Fitting a nanobody to formamidopyrimidine-DNA glycosylase

The chemical problem at this site is that aromatic side chains, exposed loop backbone and charges of both signs lie close together, so a binder has to cover greasy surface without stranding polar groups. The target is formamidopyrimidine-DNA glycosylase, a DNA repair enzyme, from Verrucomicrobiota, and the binder is a nanobody. Nothing here is measured experimentally; both structures and binding effects are computational predictions.

Target sequence: MPELAEVEYFRKRWNPGLGRVVRAVRLNPQARVGRGGDVPAMTKALVGAKLLESFAAAKQMAFRFSGKVWIGVHLGMTGRLEAGDADREPTPYDHFKLMMTGGKELAFVDPRQFGRILFWQGEGVPPWWEKIPPAILSPEFTVGVVEVFLRRRARTAIKAVLLMQERFPGIGNWMADEVLWRAGFHPMAKAGSFGPKSVRKLHTTLREVCAEAMEVIGKDWSDPPDSWLFNHRWKDGGRCPRSKRPLVREDVGGRTTCWSPVRQVLGAERR

Starting nanobody: DVQLQASGGGSVQAGGSLRLSCVASQNLDDFRSRGWYRQVPGSQRERVALIREDRVIYAGSVEGRFTISRDNAKNSIYLQMNNLKPEDSAVYYCRARPDESYWGQGTQVTVSS

The two are predicted to dock like this:
């Protein structure tokens, strides 16, 4: 599953379409990416519409067109966005394409078809976009919002809580490990055990990791610096870039989890 | 130590295709990022294609023309290069992160007009 910064990177791959008009829509009618949608209505609404703006939030994207038309995109496991011109070679996995003025084409390529294309036309914003919780980097993502959610999930391990898109939109497996490692909290600490100082530290660290990931990965999909846990968590035998001591790598809540036992001790969260 | 052997280069006319292979001496599943880079003499290496977990990315100049893939059973990654242009001429290298010492000798690709 792509995390917020990867979604931002791919959102920009369709930037060549901004200000251009849709000449044609190509959707493979047998492709799963269009499932549950009204493809004829989508096609009719899109032809002649201008791409005005795009957004990334949580693990999804929205593209706003003239005529109150919106396209939502979920990348799933293998989805990606591409743009091209006359020399772009079609792939077998070009399941959705917009043929734009100026000779540009915008493609959604998804070999495994776990991704999704959504369509909506109407006033305001689509319901599936409006229900996305406030972004971690927005002013609406406050310390209080975090505190209430941790109490609501009091008996759940903090690692699993950070993966809940309902409150932590765009936080995926490696980002949750990075946040806990920087903040100094054990991944199995119960969310209800977090004291006021620890909730504030968690909130600050969430915003720091997200901002840094957007700058590094969101810009050009670069790997984070070696000073992050990121580069040391992908296999057994890794060492903490701060303490230089061994990392632990185990499943927590069904997800591979990596932490520094020296830095992340149970009970530290109670403050 | 992981040793990486890139192969499959050669000469081809513009519009042609080539398939590069990279075979590792040990299991590549332990590496988060695997990819292809290229270098024109006198320039720095540039990233051409990368696999990170299950997602791939491409340099803008090759997007839609090149395809990276992997075969974990053979400890291999591949680069299918279609619609080749003279600007694609370079020495191509494969790499697996996090170890910088995994640069191989590379394989020459030459695309003529």
């Amino acid at each position: 599953m792509p995390e917020l910064a990867e979604v931002e990177y791919f959102r920009k791959r369709w930037n060549p379409g901004l200000g251009r008009v849709v000449r044609a829509v190509r959707l493979n009618p047998q492709a799963r990416v269009g499932r549950g949608g009204d493809v004829p209505a989508m096609t009719k609404a899109l032809v002649g519409a201008k791409l005005l703006e795009s957004f990334a939030a949580a693990k999804q994207m929205a593209f706003r067109f003239s005529g109150k038309v919106w396209i939502g995109v979920h990348l799933g496991m293998t989805g990606r966005l591409e743009a091209g011109d006359a020399d772009r070679e079609p792939t077998p996995y070009d399941h959705f394409k917009l043929m734009m003025t100026g000779g540009k084409e915008l493609a959604f390529v998804d070999p495994r078809q776990f991704g999704r294309i959504l369509f909506w036309q109407g006033e305001g914003v689509p319901p599936w976009w409006e229900k996305i919780p406030p972004a971690i980097l927005s002013p609406e993502f406050t310390v209080g919002v975090v505190e209430v959610f941790l109490r609501r999930r009091a008996r759940t391990a903090i690692k699993a809580v950070l993966l809940m898109q309902e409150r932590f939109p765009g936080i995926g497996n490696w980002m949750a490990d990075e946040v806990l490692w920087r903040a100094g909290f054990h991944p199995m600490a119960k969310a209800g055990s977090f004291g006021p100082k620890s909730v504030r530290k968690l909130h600050t660290t969430l915003r720091e990791v997200c901002a840094e990931a957007m700058e590094v990965i969101g810009k050009d999909w670069s790997d984070p610096p070696d000073s992050w846990l990121f580069n040391h968590r992908w296999k057994d035998g890794g060492r903490c870039p701060r303490s230089k001591r061994p990392l632990v790598r185990e499943d927590v809540g069904g997800r591979t989890t990596c932490w520094s036992p020296v830095r992340q001790v149970l009970g530290a969260e109670r403050r | 130590d992981v040793q990486l052997q890139a192969s499959g280069g050669g000469s081809v006319q513009a519009g042609g295709s080539l398939r590069l292979s990279c075979v590792a001496s040990q299991n590549l599943d332990d590496f988060r990022s695997r990819g292809w880079y290229r270098q024109v003499p006198g320039s720095q290496r540039e990233r051409v294609a990368l696999i990170r977990e299950d997602r791939v990315i491409y340099a803008g100049s090759v997007e839609g023309r090149f395809t990276i893939s992997r075969d974990n059973a053979k400890n291999s990654i591949y680069l299918q290069m279609n619609n080749l242009k003279p600007e694609d001429s370079a020495v191509y290298y494969c790499r697996a992160r996090p170890d910088e010492s995994y640069w191989g000798q590379g394989t020459q690709v030459t695309v003529s007009s």

Numbering is sequential along each chain and follows no antibody scheme. Target residues are labelled as such, and all others belong to the nanobody. Each trial starts from, and is compared with, the best design so far.

Trial 1 combines R55K and I57M in CDR2, and is predicted to destabilize the complex. R55 hydrogen bonds to the backbone of target G76, M77 and G79 and lies against target P2, F10 and W221, while I57 meets target Y9, F10 and W221. The variant cannot be placed reliably, so its contacts are unknown. Lysine may fail to reproduce arginine's spread of hydrogen bonds, or flexible methionine may fit less snugly. Neither is kept.

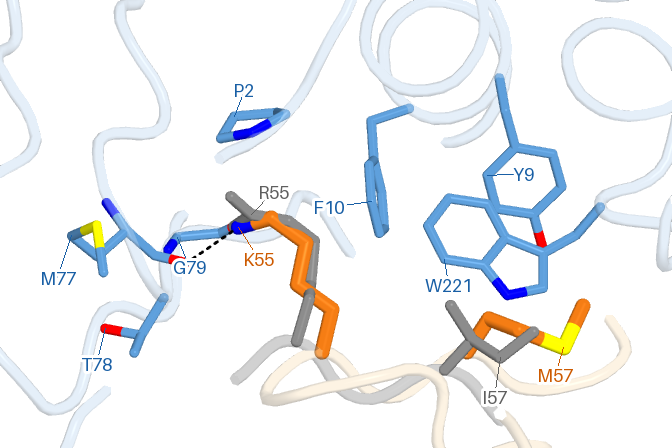
R55K and I57M near target F10, M77 and W221, with old side chains gray, new ones orange and target residues blue. In every panel, a dashed line is a polar contact in that particular model; some don't hold up in repeat predictions, and the text doesn't count them.

Trial 2 makes D30L in CDR1 and V56I in CDR2, and the predicted effect is negative. D30 rests against target K235, and V56 against target R80. Removing a negative charge beside a lysine could be costly, but the variant has no dependable binding geometry, and either change could be responsible. The starting design stays.

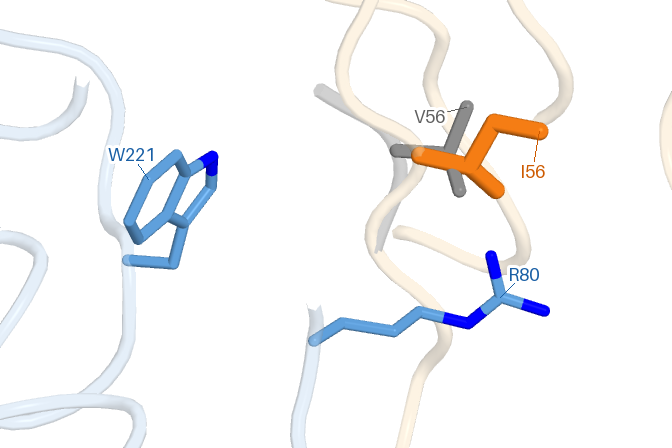
V56I beside target R80 and W221.

Trial 3, R32A in CDR1, is predicted to be advantageous. Alanine contacts target F230 and W234, just as arginine does. A methyl group apparently suffices on this aromatic patch, perhaps sparing the cost of confining a long, charged side chain. A32 is carried forward.

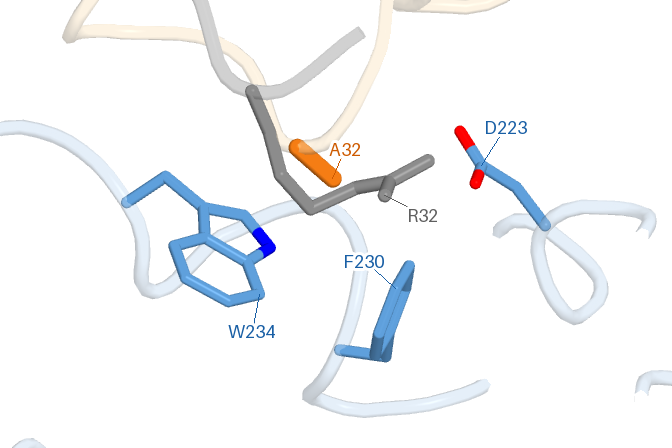
R32A with target D223, F230 and W234.

Trial 4 pairs D30Y in CDR1 with P98G in CDR3, and is predicted to stabilize the complex greatly. Y30 keeps the contact with target K235, offering a ring for the lysine's hydrocarbon chain. P98 has no consistent partner, and G98 only grazes target N231. Nearby, R95 gains a salt bridge to target D223, and R97 a hydrogen bond to the backbone of target P224.

In exchange, S33 and R52 lose hydrogen bonds to target D223 and W221 respectively, V56 leaves target R80, and E53 approaches the similarly charged target E6. Glycine may let CDR3 settle more favorably, though this trial cannot divide the credit. Both changes are kept.

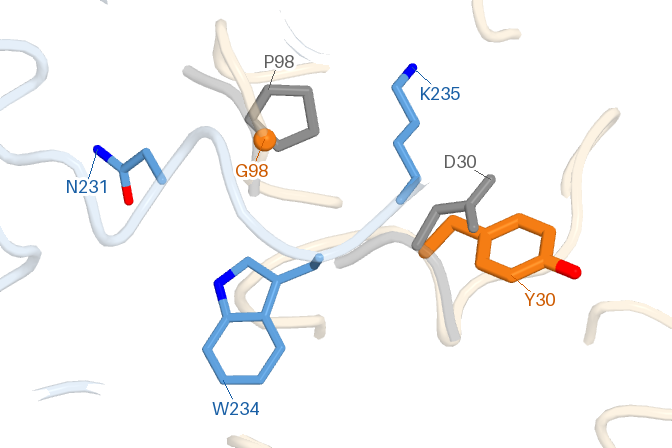
D30Y and P98G with target N231, W234 and K235.

Trial 5, A59I in CDR2, is predicted to be tolerated, with essentially no net effect. Alanine brushes target R13, whereas isoleucine finds no lasting partner, and V56 regains target R80. The position seems peripheral, and A59 stays.

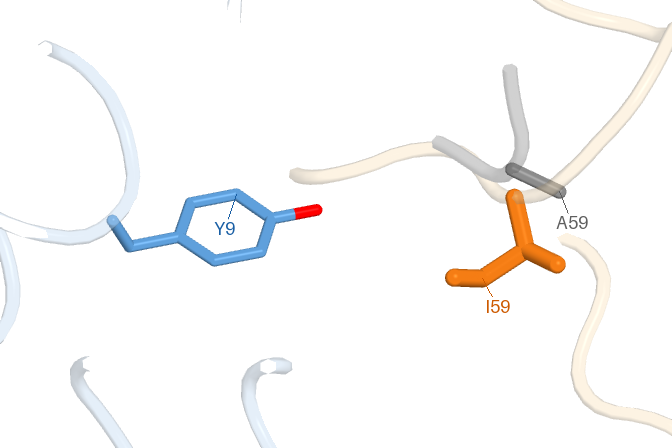
A59I with target Y9.

Trial 6 introduces Y30F in CDR1 and R52G in CDR2, and is predicted to be severely damaging. Beforehand, Y30 touches target K235, and R52 lies across target W221 and F230. No trustworthy arrangement emerges afterward. Deleting a whole side chain from the aromatic surface seems a likelier cause than losing a hydroxyl, but the two are not tested separately. Both are dropped.

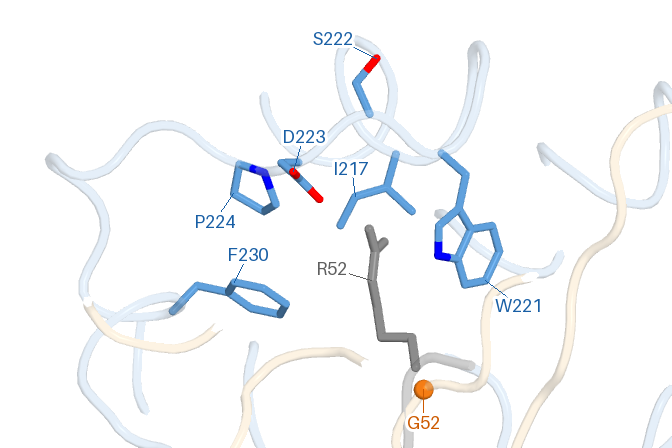
R52G among target W221, S222, D223 and F230.

Trial 7 is G98A alone, and its predicted effect is strongly negative. Alanine lightly touches target D226 as well as target N231. D99 loses its hydrogen bond to target H232, and R52 replaces R55 as the salt-bridge partner of target E6, although the repulsion involving E53 disappears. Such a response to one methyl group suggests that the loop needs glycine's backbone freedom or small size. G98 stays.

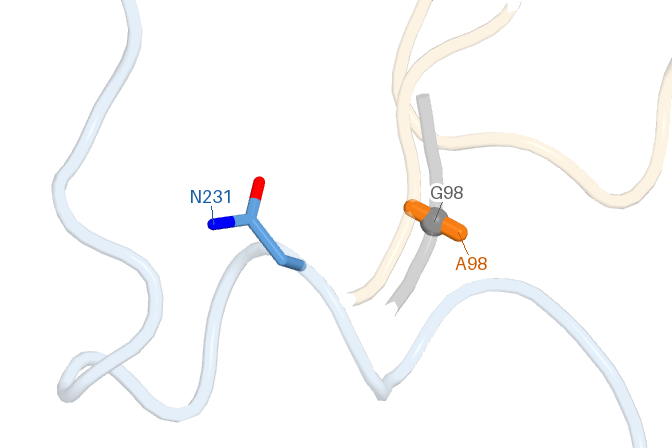
G98A next to target N231.

Trial 8, R55Y, is predicted to destabilize the complex sharply. Arginine supplies a salt bridge to target E6 and hydrogen bonds to the backbone of target G76, M77 and G79. Tyrosine instead bonds to the backbone of target M1 and sits against target M1, P2, E6 and W221. Other contacts shift too, with A32 leaving target F230. A neutral ring probably cannot replace a cation that serves both an acid and a backbone loop, and R55 is retained.

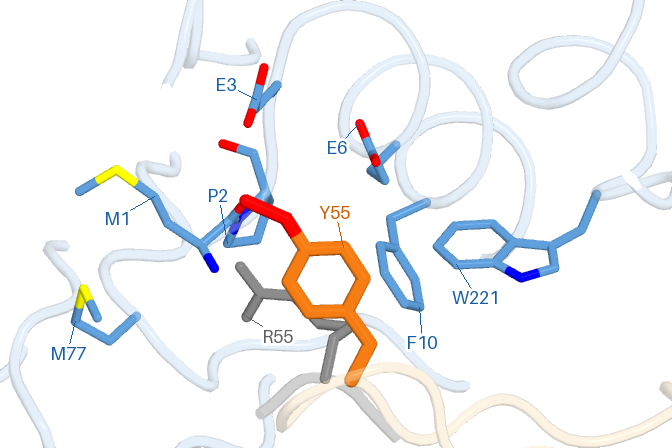
R55Y with target M1, P2, E6, F10 and W221.

Trial 9 combines the reversal A32R with I57L, and the predicted effect is very negative. A32 covers target F230 and W234, and I57 covers target Y9, F10 and W221, but the variant's placement is too uncertain for comparison. The result agrees with the earlier preference for alanine, though leucine's different branching may also contribute. Neither change survives.

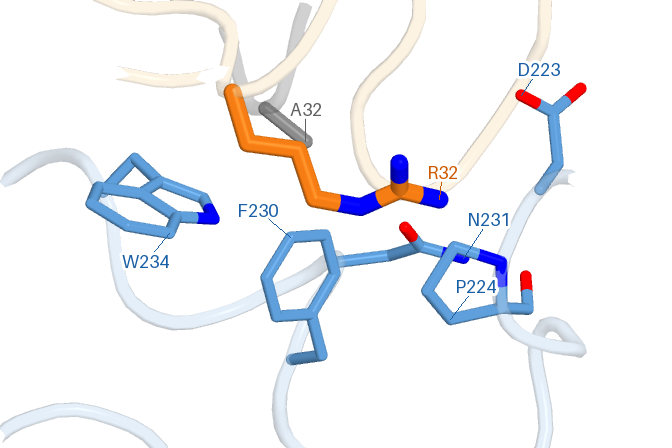
A32R, overlaid on the earlier design's pose, near target D223, F230 and W234.

Trial 10 makes E53M in CDR2 and R97K in CDR3, and is predicted to stabilize the complex. E53 touches target W234 but holds a negative charge near target E6. Methionine removes that charge and reaches both target W174 and W234. K97 preserves the salt bridge to target D226 while giving up the backbone bond to target P224, and R52 gains hydrogen bonds to the backbone of target W221 and S222. Trading repulsion for hydrophobic contact is a plausible explanation, though neither change is isolated. Both enter the best design so far.

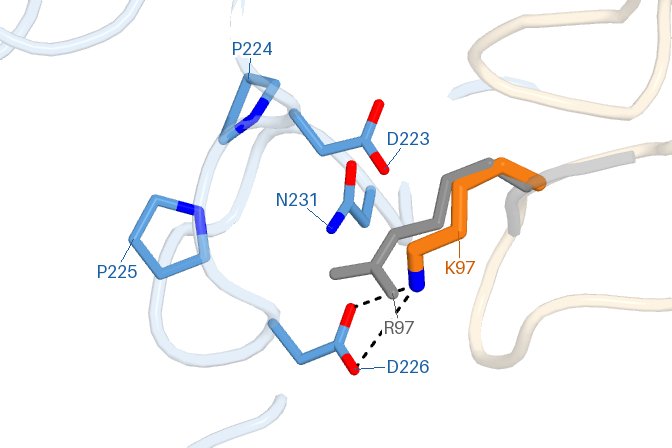
R97K near target D223, P224 and D226.

Trial 11, L50F in CDR2, is predicted to be damaging. Leucine only skims target W221, and phenylalanine makes fuller contact. However, R52 loses its bond to that tryptophan's backbone and D54 leaves target M77, while G64 gains a backbone bond to target E89. The larger ring may displace more valuable interactions. L50 stays.

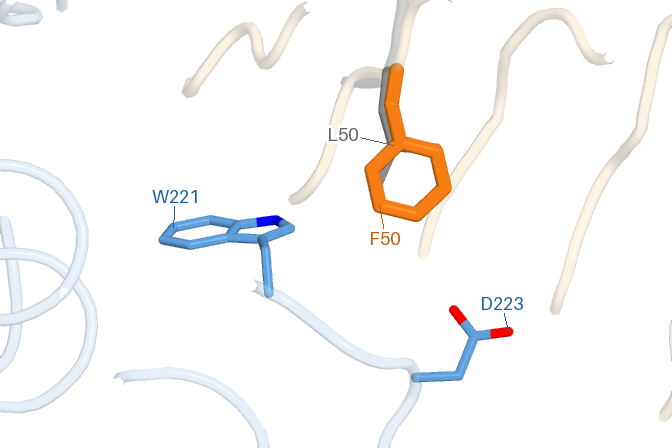
L50F beside target W221 and D223.

Trial 12, G98T, has a strongly negative predicted effect. Both residues make only glancing contact with target D226 and N231, so the contacts do not explain it. As with alanine, a restricted or crowded loop is a reasonable guess, and glycine remains.

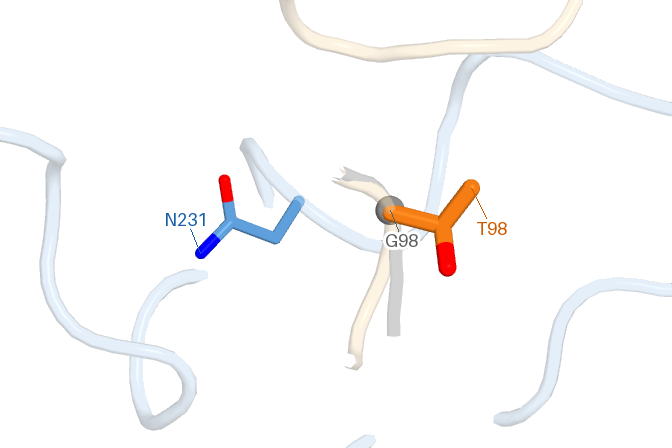
G98T next to target N231.

Trial 13 joins I57G in CDR2 with D99I in CDR3, and is predicted to destabilize the complex greatly. I57's packing against target F10 and W221 gives way to faint contact with target Y9 and W221. Isoleucine at 99 cannot make aspartate's side-chain hydrogen bond to target H232, and framework R47 also loses its hold on target W221. Either change could account for the decline, despite some new contacts elsewhere, and both are discarded.

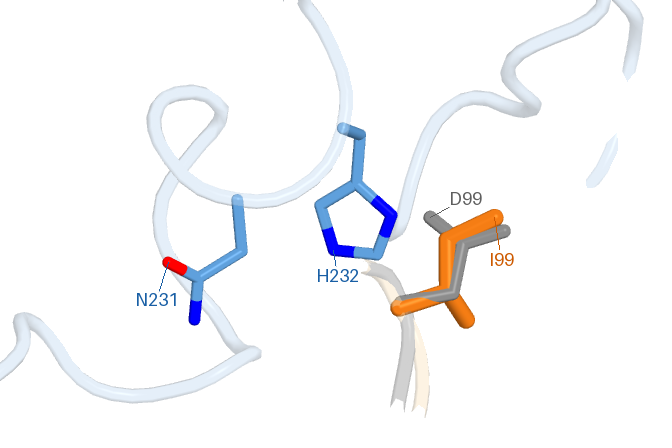
D99I with target N231 and H232.

Trial 14 makes F31L in CDR1 and I57L in CDR2, and is predicted to be highly damaging. Position 31 hardly reaches target W234 with either side chain. L57 keeps target W221 but trades target F10 for target Y9. Meanwhile A32, D54 and Y58 lose target F230, M77 and R80 respectively, and framework contacts form at target E89. Altered branching may shift the nanobody, or F31 may support its own loop. Neither change is kept.

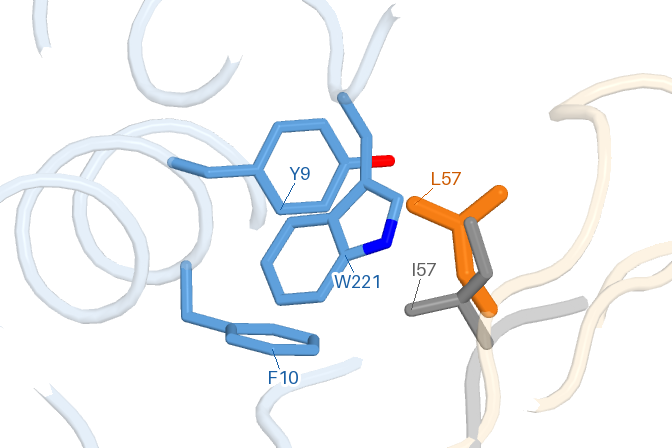
I57L among target Y9, F10 and W221.

The best design overall comes from trial 10. It carries D30Y, R32A, E53M, R97K and P98G, which together are predicted to stabilize the complex greatly relative to the start.

Final nanobody: DVQLQASGGGSVQAGGSLRLSCVASQNLDYFASRGWYRQVPGSQRERVALIRMDRVIYAGSVEGRFTISRDNAKNSIYLQMNNLKPEDSAVYYCRAKGDESYWGQGTQVTVSS

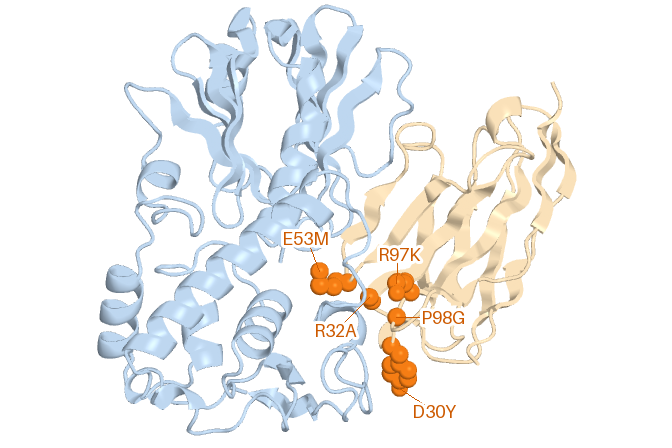
The final complex, with the target pale blue, the nanobody pale orange and side chains that differ from the start as orange spheres.

For this target, the predictions favor surrounding target W221 with R47, R52, R55 and I57. Arginine suits position 55, where it also reaches target E6 and loop backbone. Every variant replacing I57 or R52 fares worse, though always alongside another change. Position 32 favors small alanine over arginine, and position 98 favors glycine. With less direct evidence, the predictions support tyrosine at 30, an uncharged hydrophobic residue at 53, cations at 95 and 97 facing target D223 and D226, and a hydrogen-bonding partner at 99 for target H232. They argue against aromatic rings at 50 or 55, adding even a methyl group at 98, and probably placing an acid near target E6.